User: My target is PaaB, a phenylacetic acid degradation protein from Bacillaceae.

Its sequence is: MNKQVEYVLFTRIKRGDDLMEIGSFKAADSELAKIYAEHIYDEEDWVEMQVVPKSEFISVRQPEPLFNKEGVK

My starting antibody Fv is: VH: QVQLQQSGPRLVRPSQTLSLTCAISGDSVSNSVVFLSWIRQSPSRGLEWLGRTVYEGEWKNDYAVSVKSRITVNPDTSRNQFTLQLNSVTPEDTALYYCARLVVYKRGSGYIEKHYWGQGTLVTVSS VL: QSALTQPASVSGSPGQSITISCTGTSSDIGKTKRVNWYQQHPDKAPKVLLYEVSKRPSGVSSRFSGSKSGNTASLTISGLQAEDQADYHCSSKASSNTWVFGGGTKLTVL

Modelled complex:
């Protein structure tokens, strides 16, 4: 079974820049995630690229729901 | 050894849909990412990348702006093949069409690309 | 016109080195390492000679080397041989995960 894990991709152009989130994608594991980052999301010559499973983020504050609260799980 | 075998009609009338199939045979590499692409070649425009598909949790397509409104690339993993559909063709779509496969995998600390091309299918669009 | 500019033709004698240029913009060659070179003999499909500017696939002679500087990529063929007579194309990743090709260069071995 090929489980798909969502990864968030962070990059920067110059060593003095902060890492910035530029996208997300699904991959079976971190090795494939690195291939995706290098070959799909390599539209700039980034000096650094990092991927993090989205499940590793810890929410501190969430936006309030806008509509239809009865249907939200 | 991976081989790409192309099939499809060689003559298509203007306004019809051009459909080509690329069948893939040979060993696959585990733990790899595969890109499936179509490229065409004509004397007036040279080589022209048309589009590609890749699986990243779902099939994702990217297409050249010049054909984006008319093109579809469809994978068929059960038959180990993929197709090109180009709608509403005109004589300007007359070209030698190639399918291509890119396999990317890790070796050591770096990555290796293996590139494969079909032999091409000459498609003529005329009345 | 092709998005990347190559000379229409180049020539050299056996044993010499020749270089073919491929000039794009800051939106393609100037910002990406995804630059490929292809060799195409008459009536044959293109064959990848180099990917990622300078990496050679298995089975490609070390006589083929590549580099880039700014918006220009270069293919160098050293020790020129009669079998090198062919068309040579470059490609680069461009905006929105698209790819663009050069117009091609006809190499004549004298």
């Amino acid at each position: 079974m090929n489980k798909q894990v969502e990864y968030v991709l962070f990059t920067r152009i110059k060593r003095g820049d902060d890492l910035m989130e530029i996208g997300s994608f699904k991959a079976a594991d971190s090795e494939l995630a690195k291939i995706y980052a290098e070959h799909i999301y390599d539209e700039e010559d980034w000096v650094e690229m990092q991927v993090v499973p989205k499940s590793e983020f810890i929410s501190v504050r969430q936006p309030e729901p806008l509509f239809n609260k009865e249907g939200v799980k | 050894q991976v081989q790409l075998q192309q099939s499809g009609p060689r003559l298509v009338r203007p306004s019809q849909t051009l459909s080509l199939t690329c069948a893939i045979s040979g060993d696959s590499v585990s733990n790899s990412v595969v890109f499936l692409s179509w490229i065409r070649q004509s004397p007036s425009r040279g080589l022209e990348w048309l589009g590609r598909t890749v699986y990243e949790g779902e099939w994702k397509n990217d297409y050249a702006v010049s054909v984006k409104s008319r093109i579809t690339v469809n994978p068929d993993t059960s038959r180990n093949q993929f197709t090109l559909q180009l709608n509403s063709v005109t004589p300007e779509d007359t070209a030698l069409y190639y399918c291509a496969r890119l396999v990317v995998y890790k070796r050591g600390s770096g990555y290796i690309e293996k590139h494969y091309w079909g032999q091409g299918t000459l498609v003529t669009v005329s009345s | 016109q092709s998005a990347l500019t190559q000379p229409a033709s180049v020539s050299g004698s056996p044993g010499q080195s020749i270089t073919i240029s491929c000039t794009g913009t800051s939106s393609d060659i100037g910002k990406t390492k995804r630059v490929n070179w292809y060799q195409q003999h008459p009536d044959k499909a293109p064959k990848v000679l180099l990917y990622e500017v300078s990496k050679r696939p298995s089975g490609v002679s070390s006589r083929f080397s590549g580099s880039k500087s700014g918006n220009t990529a270069s293919l160098t063929i050293s020790g020129l041989q009669a079998e090198d007579q062919a068309d040579y194309h470059c490609s680069s990743k461009a905006s929105s995960n698209t790819w663009v090709f050069g117009g091609g260069t006809k190499l004549t071995v004298l």

What is the site like?

Advisor: It centers on a helix bearing Leu32, Ile35, Tyr36, Glu38, His39 and Ile40, followed by an acidic loop that includes Asp42 through Asp45. All structures and outcomes here come from computation, not measurement. Numbering is sequential along each chain, and residues without a heavy-chain or light-chain label are the target's.

User: What happens if I change heavy-chain leucine 36 to glutamate, glutamate 56 to valine and serine 109 to lysine?

Advisor: Predicted binding is about the same, so the start remains the working design. Heavy-chain Val56 still touches Tyr36 but loses the glutamate's Ile40 contact and Tyr41 hydrogen bond. The other two positions make no lasting target contact.

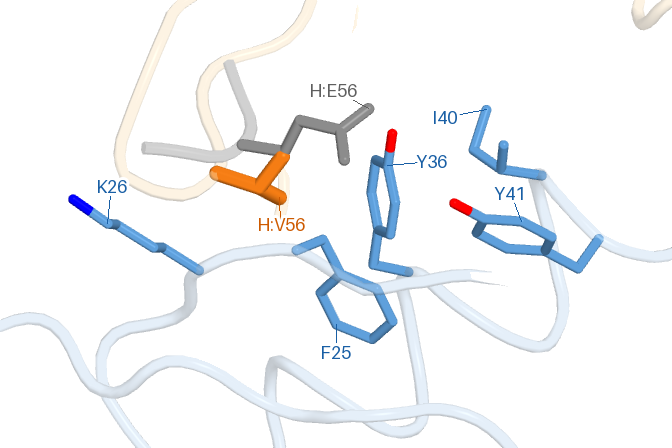
Heavy-chain glutamate 56 to valine near Tyr36, Ile40 and Tyr41, with the old side chain gray, the new orange and target residues blue. In every panel, a dashed line is a polar contact in that particular model; the description keeps to bonds found in a majority of the models.

User: What about light-chain arginine 34 to asparagine?

Advisor: That design is a poorer predicted binder. The CDR-L1 arginine forms salt bridges with Glu38 and Asp42, hydrogen-bonds to the Glu38 backbone and rests against His39. Short, neutral asparagine manages only a hydrogen bond to Asp42.

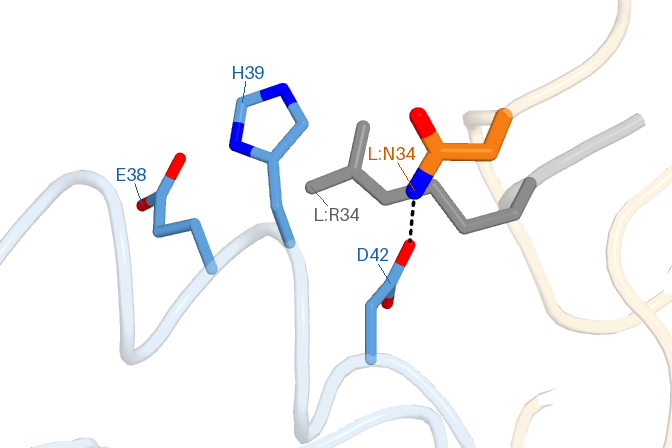
Light-chain arginine 34 to asparagine, with Glu38, His39 and Asp42.

User: And heavy-chain phenylalanine 35 to asparagine with glutamate 113 to serine?

Advisor: The pair gives a far poorer predicted binder. Originally the phenylalanine covers His39 and Ile40, and the glutamate hydrogen-bonds to His39. The variant cannot be placed reliably, perhaps because His39 loses two partners at once.

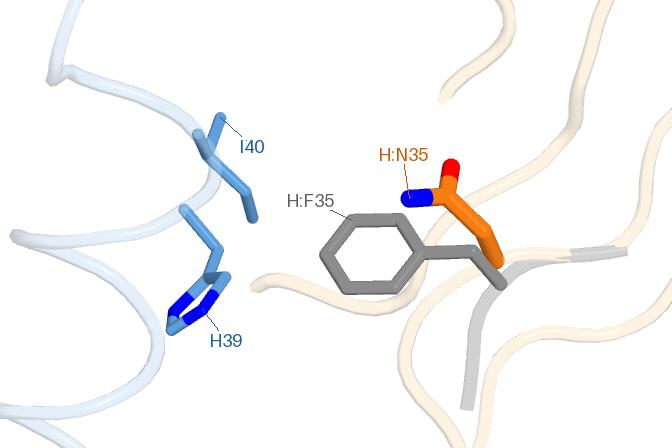
Heavy-chain phenylalanine 35 to asparagine, overlaid on the earlier pose beside His39 and Ile40.

User: How does heavy-chain glycine 57 to asparagine fare?

Advisor: It is a comparable predicted binder and is not kept. Asparagine leans on Gln4 and Lys26, which glycine only grazes, but neighboring hydrogen bonds to Tyr36 and Tyr41 disappear, possibly canceling the gain.

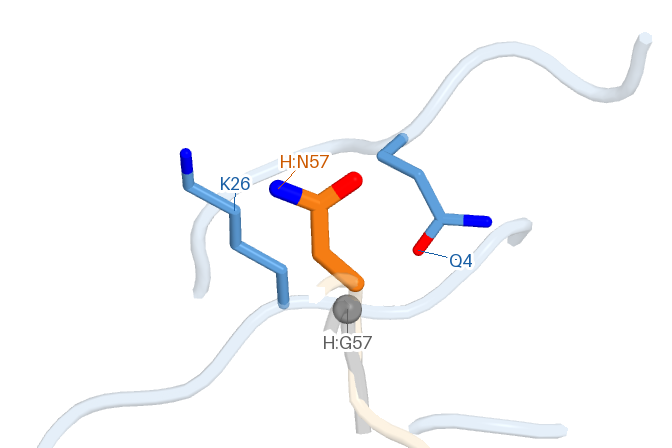
Heavy-chain glycine 57 to asparagine, beside Gln4 and Lys26.

User: Suppose I change light-chain arginine 34 to glutamate and asparagine 97 to isoleucine?

Advisor: You get a much poorer predicted binder, with no dependable placement. Glutamate probably repels Glu38 and Asp42, the arginine's partners. Isoleucine cannot reproduce the asparagine's side-chain hydrogen bonds to Glu43 and the Ile40 backbone. Either change could be responsible.

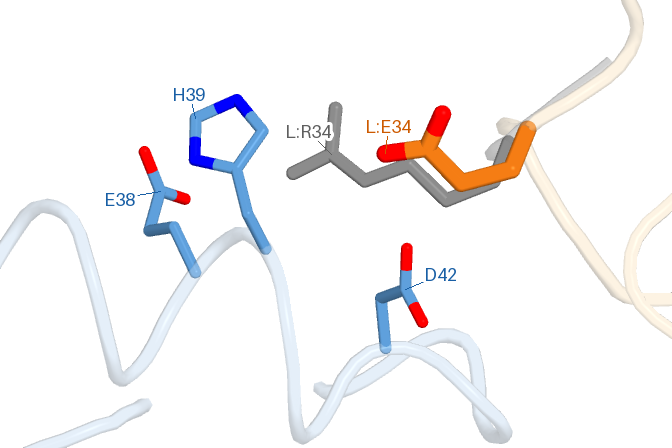
Light-chain arginine 34 to glutamate, with Glu38, His39 and Asp42.

User: What about heavy-chain glutamate 56 to alanine with light-chain serine 96 to glycine?

Advisor: This is a better predicted binder and becomes the working design. The CDR-H2 alanine gives up Ile40 and Tyr41, keeps Tyr36, and gains Ala27 contact and a backbone hydrogen bond with Ala28. Its small size may let the loop settle closer. Light-chain position 96 only brushes Glu43 either way, though its contribution cannot be separated.

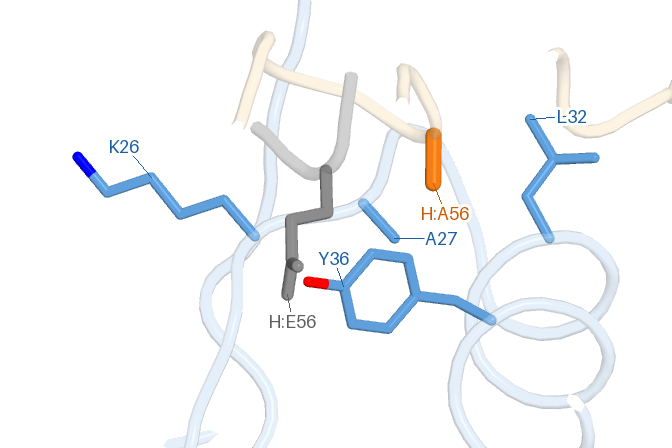
Heavy-chain glutamate 56 to alanine, overlaid in the new pose near Ala27 and Tyr36.

User: And heavy-chain leucine 36 to glutamate alone?

Advisor: It makes a better predicted binder and is carried forward. Neither side chain steadily touches the target, so the effect is presumably indirect. Elsewhere, heavy-chain Asn31 meets Leu32, while heavy-chain Lys106 and Tyr111 engage Glu31. Its earlier, neutral showing involves different accompanying changes.

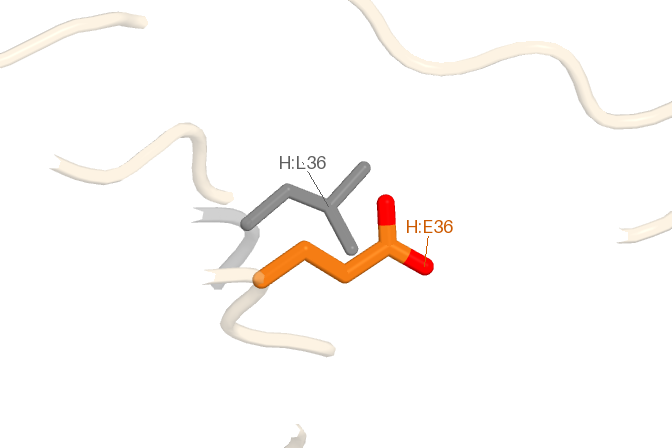
Heavy-chain leucine 36 to glutamate, with no target residue close enough to show.

User: What of heavy-chain phenylalanine 35 to serine and lysine 106 to histidine, plus light-chain threonine 32 to lysine?

Advisor: The result is a poorer predicted binder with a shifted pose. The new lysine forms a salt bridge with Asp42, but serine loses the phenylalanine's His39 contact and histidine loses the old lysine's Glu31 salt bridge. Those losses seem to outweigh the gain.

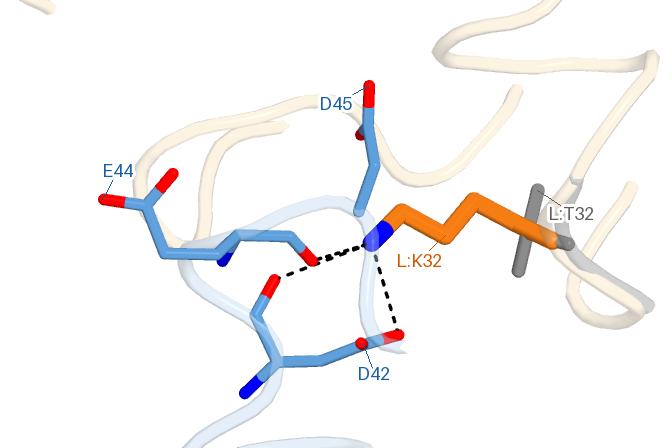
Light-chain threonine 32 to lysine, overlaid in the new pose near Asp42 and Glu44.

User: How about heavy-chain alanine 56 to tyrosine?

Advisor: That is a far poorer predicted binder. The ring reaches Phe25 and retains Tyr36, but the Ala27 contact and Ala28 backbone bond vanish. Its bulk probably prevents the loop's close approach.

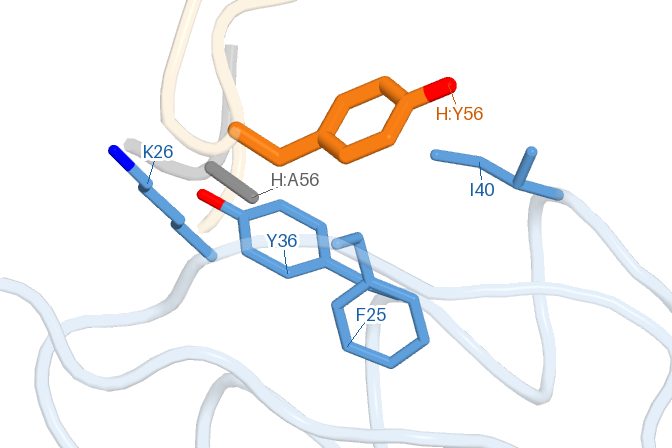
Heavy-chain alanine 56 to tyrosine, overlaid in the new pose near Phe25 and Tyr36.

User: And heavy-chain alanine 56 to glutamate, arginine 107 to serine and histidine 115 to tyrosine?

Advisor: Together they yield a poorer predicted binder. Glutamate recovers its Tyr41 hydrogen bond but surrenders Ala27 and Ala28. The other positions have no stable target contacts, which points toward the glutamate without isolating it.

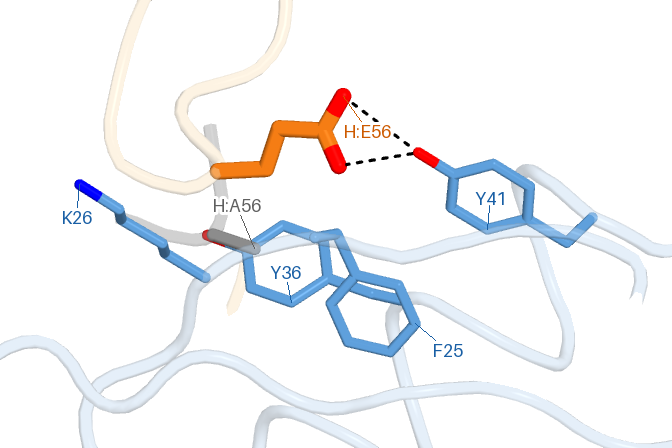
Heavy-chain alanine 56 to glutamate, overlaid in the new pose near Tyr36 and Tyr41.

User: What does heavy-chain alanine 56 to leucine do?

Advisor: It produces a much poorer predicted binder. Leucine preserves alanine's contacts with Ala27, Ala28 and Tyr36, so those do not explain the drop. Its size may disturb neighbors, since heavy-chain Val54 loses Tyr36 and heavy-chain Glu58 loses Lys26.

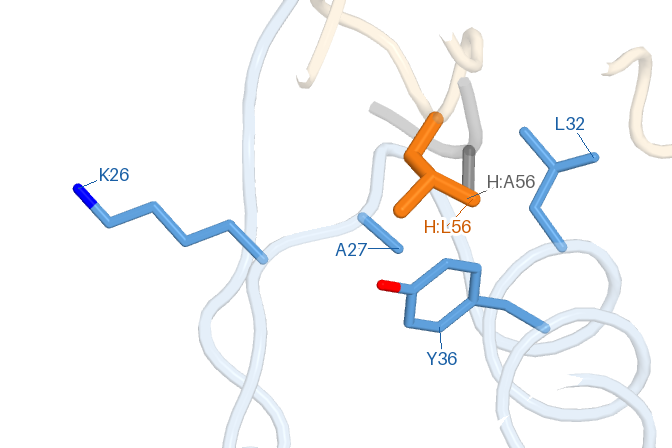
Heavy-chain alanine 56 to leucine, with Lys26, Ala27 and Tyr36.

User: Suppose I combine heavy-chain alanine 56 to glutamate and lysine 60 to threonine with light-chain aspartate 28 to asparagine?

Advisor: The combination is a far poorer predicted binder. Glutamate keeps only Tyr36 of alanine's partners, and threonine loses the lysine's faint Tyr36 contact. The light-chain position has no lasting contact either way. The cost cannot be assigned to one change.

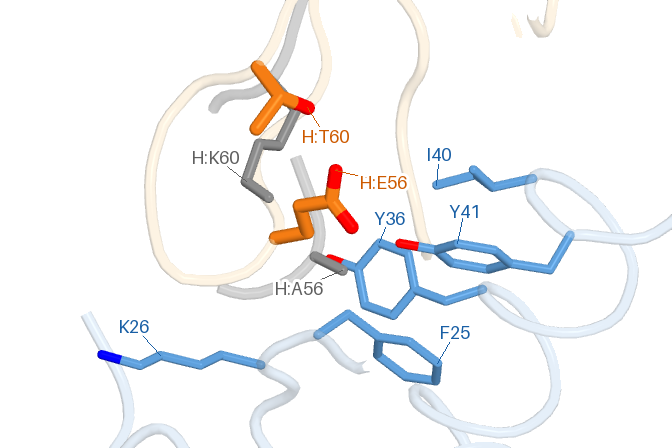
Heavy-chain alanine 56 to glutamate and lysine 60 to threonine, overlaid in the new pose near Tyr36 and Ile40.

User: What about heavy-chain glycine 57 to histidine?

Advisor: A poorer predicted binder results. In the working design, the glycine backbone hydrogen-bonds to Gln4. Histidine exchanges that bond for contact with Lys26, apparently an unfavorable trade.

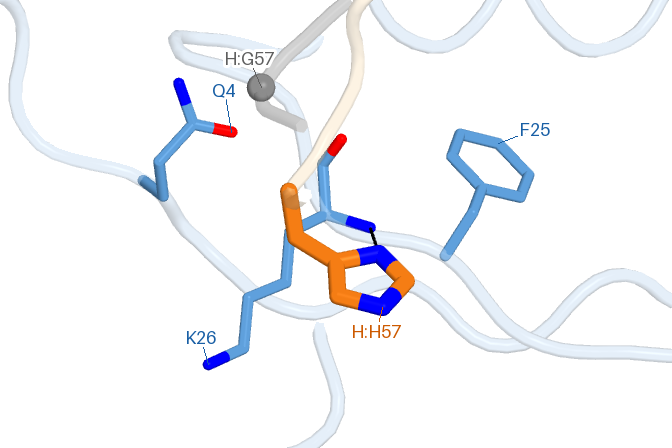
Heavy-chain glycine 57 to histidine, overlaid in the new pose near Gln4 and Lys26.

User: And heavy-chain valine 33 to tyrosine with valine 54 to isoleucine?

Advisor: This design is a much poorer predicted binder. Tyrosine leaves its predecessor's partners, Leu32 and Ile35, for Tyr36 and Ile40, while isoleucine meets Ile40 instead of Tyr36. The pose shifts and the Ala28 bond is lost, suggesting that the added bulk displaces the antibody.

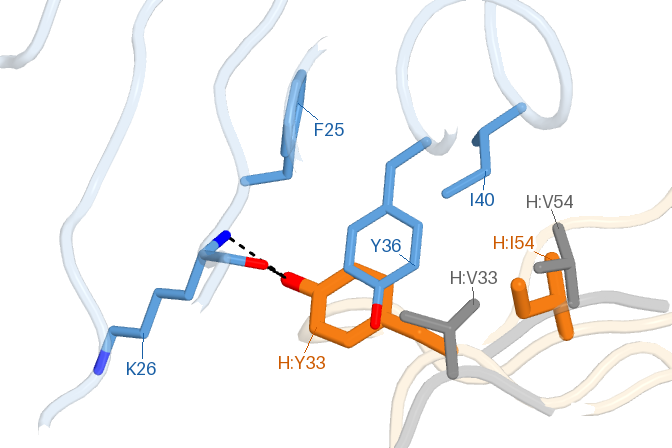
Heavy-chain valine 33 to tyrosine and valine 54 to isoleucine, overlaid in the new pose near Tyr36 and Ile40.

User: What of heavy-chain lysine 106 to proline, plus light-chain arginine 34 to histidine and tryptophan 99 to phenylalanine?

Advisor: They give a better predicted binder, and all three enter the working design. The CDR-H3 proline trades a Glu31 salt bridge for broader packing across Glu31, Leu32 and Ile35, suiting this largely nonpolar patch. Histidine loses arginine's salt bridges but retains the Glu38 backbone bond and contact with His39 and Asp42. Light-chain position 99 has no steady contact, and heavy-chain Ala56 releases Ala27 and Ala28. No single change can take the credit.

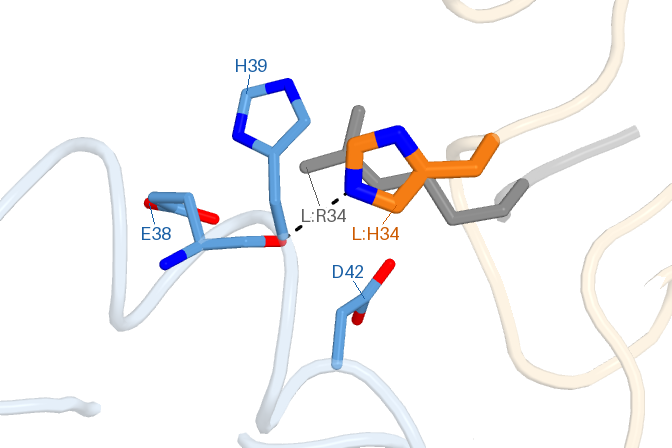
Light-chain arginine 34 to histidine, with Glu38, His39 and Asp42.

User: How about heavy-chain alanine 56 to valine, with light-chain histidine 34 to asparagine and asparagine 97 to aspartate?

Advisor: That makes a far poorer predicted binder. Valine keeps Tyr36, but light-chain Asn34 loses Glu38 and His39 and scarcely reaches Asp42. The aspartate forfeits hydrogen bonds to Ile40 and Glu43 and puts a negative charge beside Glu43, where repulsion is likely.

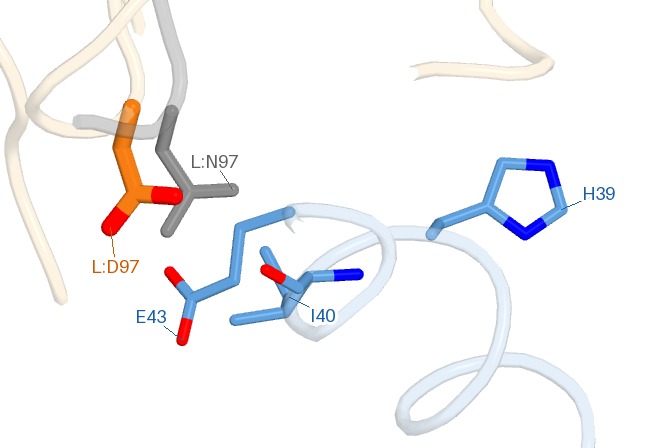
Light-chain asparagine 97 to aspartate, with His39, Ile40 and Glu43.

User: And heavy-chain asparagine 31 to serine and valine 104 to glutamate, with light-chain threonine 32 to glutamate?

Advisor: It is a much poorer predicted binder, and its placement is uncertain. Beforehand, the asparagine skims Asp29 and Leu32, the valine lies against Ile35 and His39, and the threonine hydrogen-bonds to Asp42. One glutamate may bury a charge, while the other may repel Asp42.

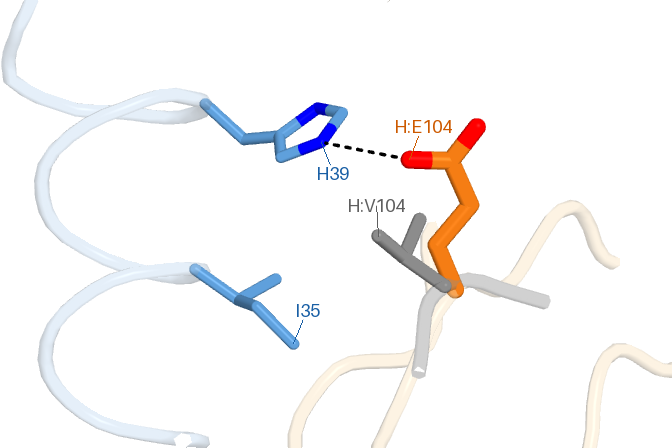
Heavy-chain valine 104 to glutamate, beside Ile35 and His39.

User: What about heavy-chain alanine 56 to valine and arginine 107 to serine, with light-chain histidine 34 to asparagine?

Advisor: This is a poorer predicted binder. Valine retains Tyr36, and serine, like arginine, makes no persistent contact. Asparagine loses the Glu38 backbone bond and only grazes His39 and Asp42, again suggesting insufficient reach.

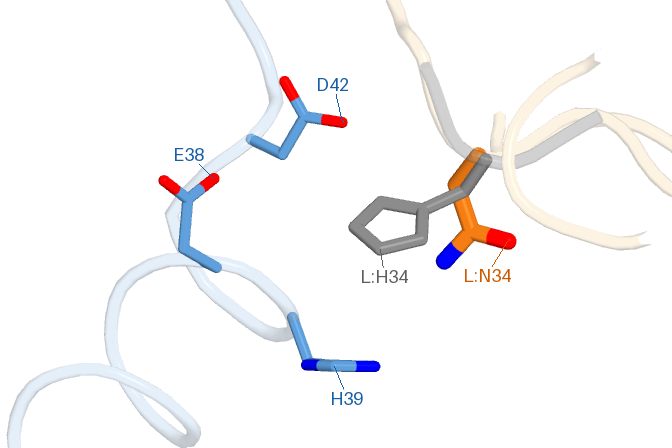
Light-chain histidine 34 to asparagine, with Glu38, His39 and Asp42.

User: Which design is best overall?

Advisor: The working design, a far better predicted binder than the start, with a confidently modelled interface. It carries heavy-chain leucine 36 to glutamate, glutamate 56 to alanine and lysine 106 to proline, plus light-chain arginine 34 to histidine, serine 96 to glycine and tryptophan 99 to phenylalanine.

Its sequence is: VH: QVQLQQSGPRLVRPSQTLSLTCAISGDSVSNSVVFESWIRQSPSRGLEWLGRTVYAGEWKNDYAVSVKSRITVNPDTSRNQFTLQLNSVTPEDTALYYCARLVVYPRGSGYIEKHYWGQGTLVTVSS VL: QSALTQPASVSGSPGQSITISCTGTSSDIGKTKHVNWYQQHPDKAPKVLLYEVSKRPSGVSSRFSGSKSGNTASLTISGLQAEDQADYHCSSKASGNTFVFGGGTKLTVL

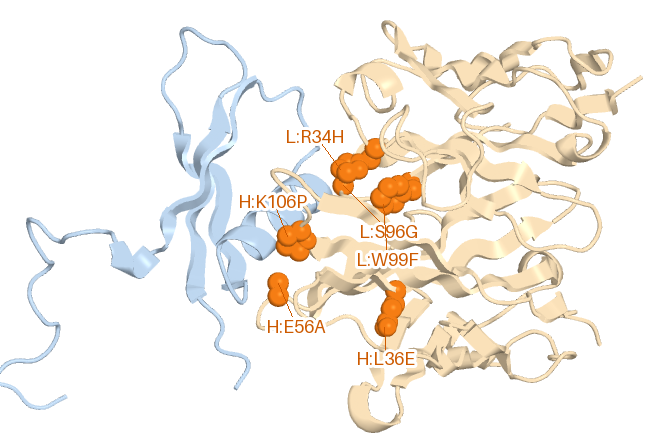
The final complex, with the target pale blue, the binder pale orange and changed side chains as orange spheres.

User: What does this target want from a binder?

Advisor: The predictions favor nonpolar coverage of the helix: compact heavy-chain Val33, Val54, Val104 and Pro106, with aromatic heavy-chain Phe35 and Tyr111 against His39, which heavy-chain Glu113 also hydrogen-bonds. They favor small residues at heavy-chain positions 56 and 57 and, apparently indirectly, glutamate at heavy-chain position 36.

Toward the acidic loop, they favor hydrogen-bond donors, including light-chain Lys93 and Asn97, and histidine or arginine at light-chain position 34 to reach the Glu38 backbone.

They disfavor bulk at heavy-chain position 56 and asparagine at light-chain position 34. Combined changes also argue, less certainly, against enlarging heavy-chain Val33 and Val54, removing the heavy-chain Phe35 ring, charging heavy-chain position 104, or placing acidic side chains opposite Glu38, Asp42 and Glu43.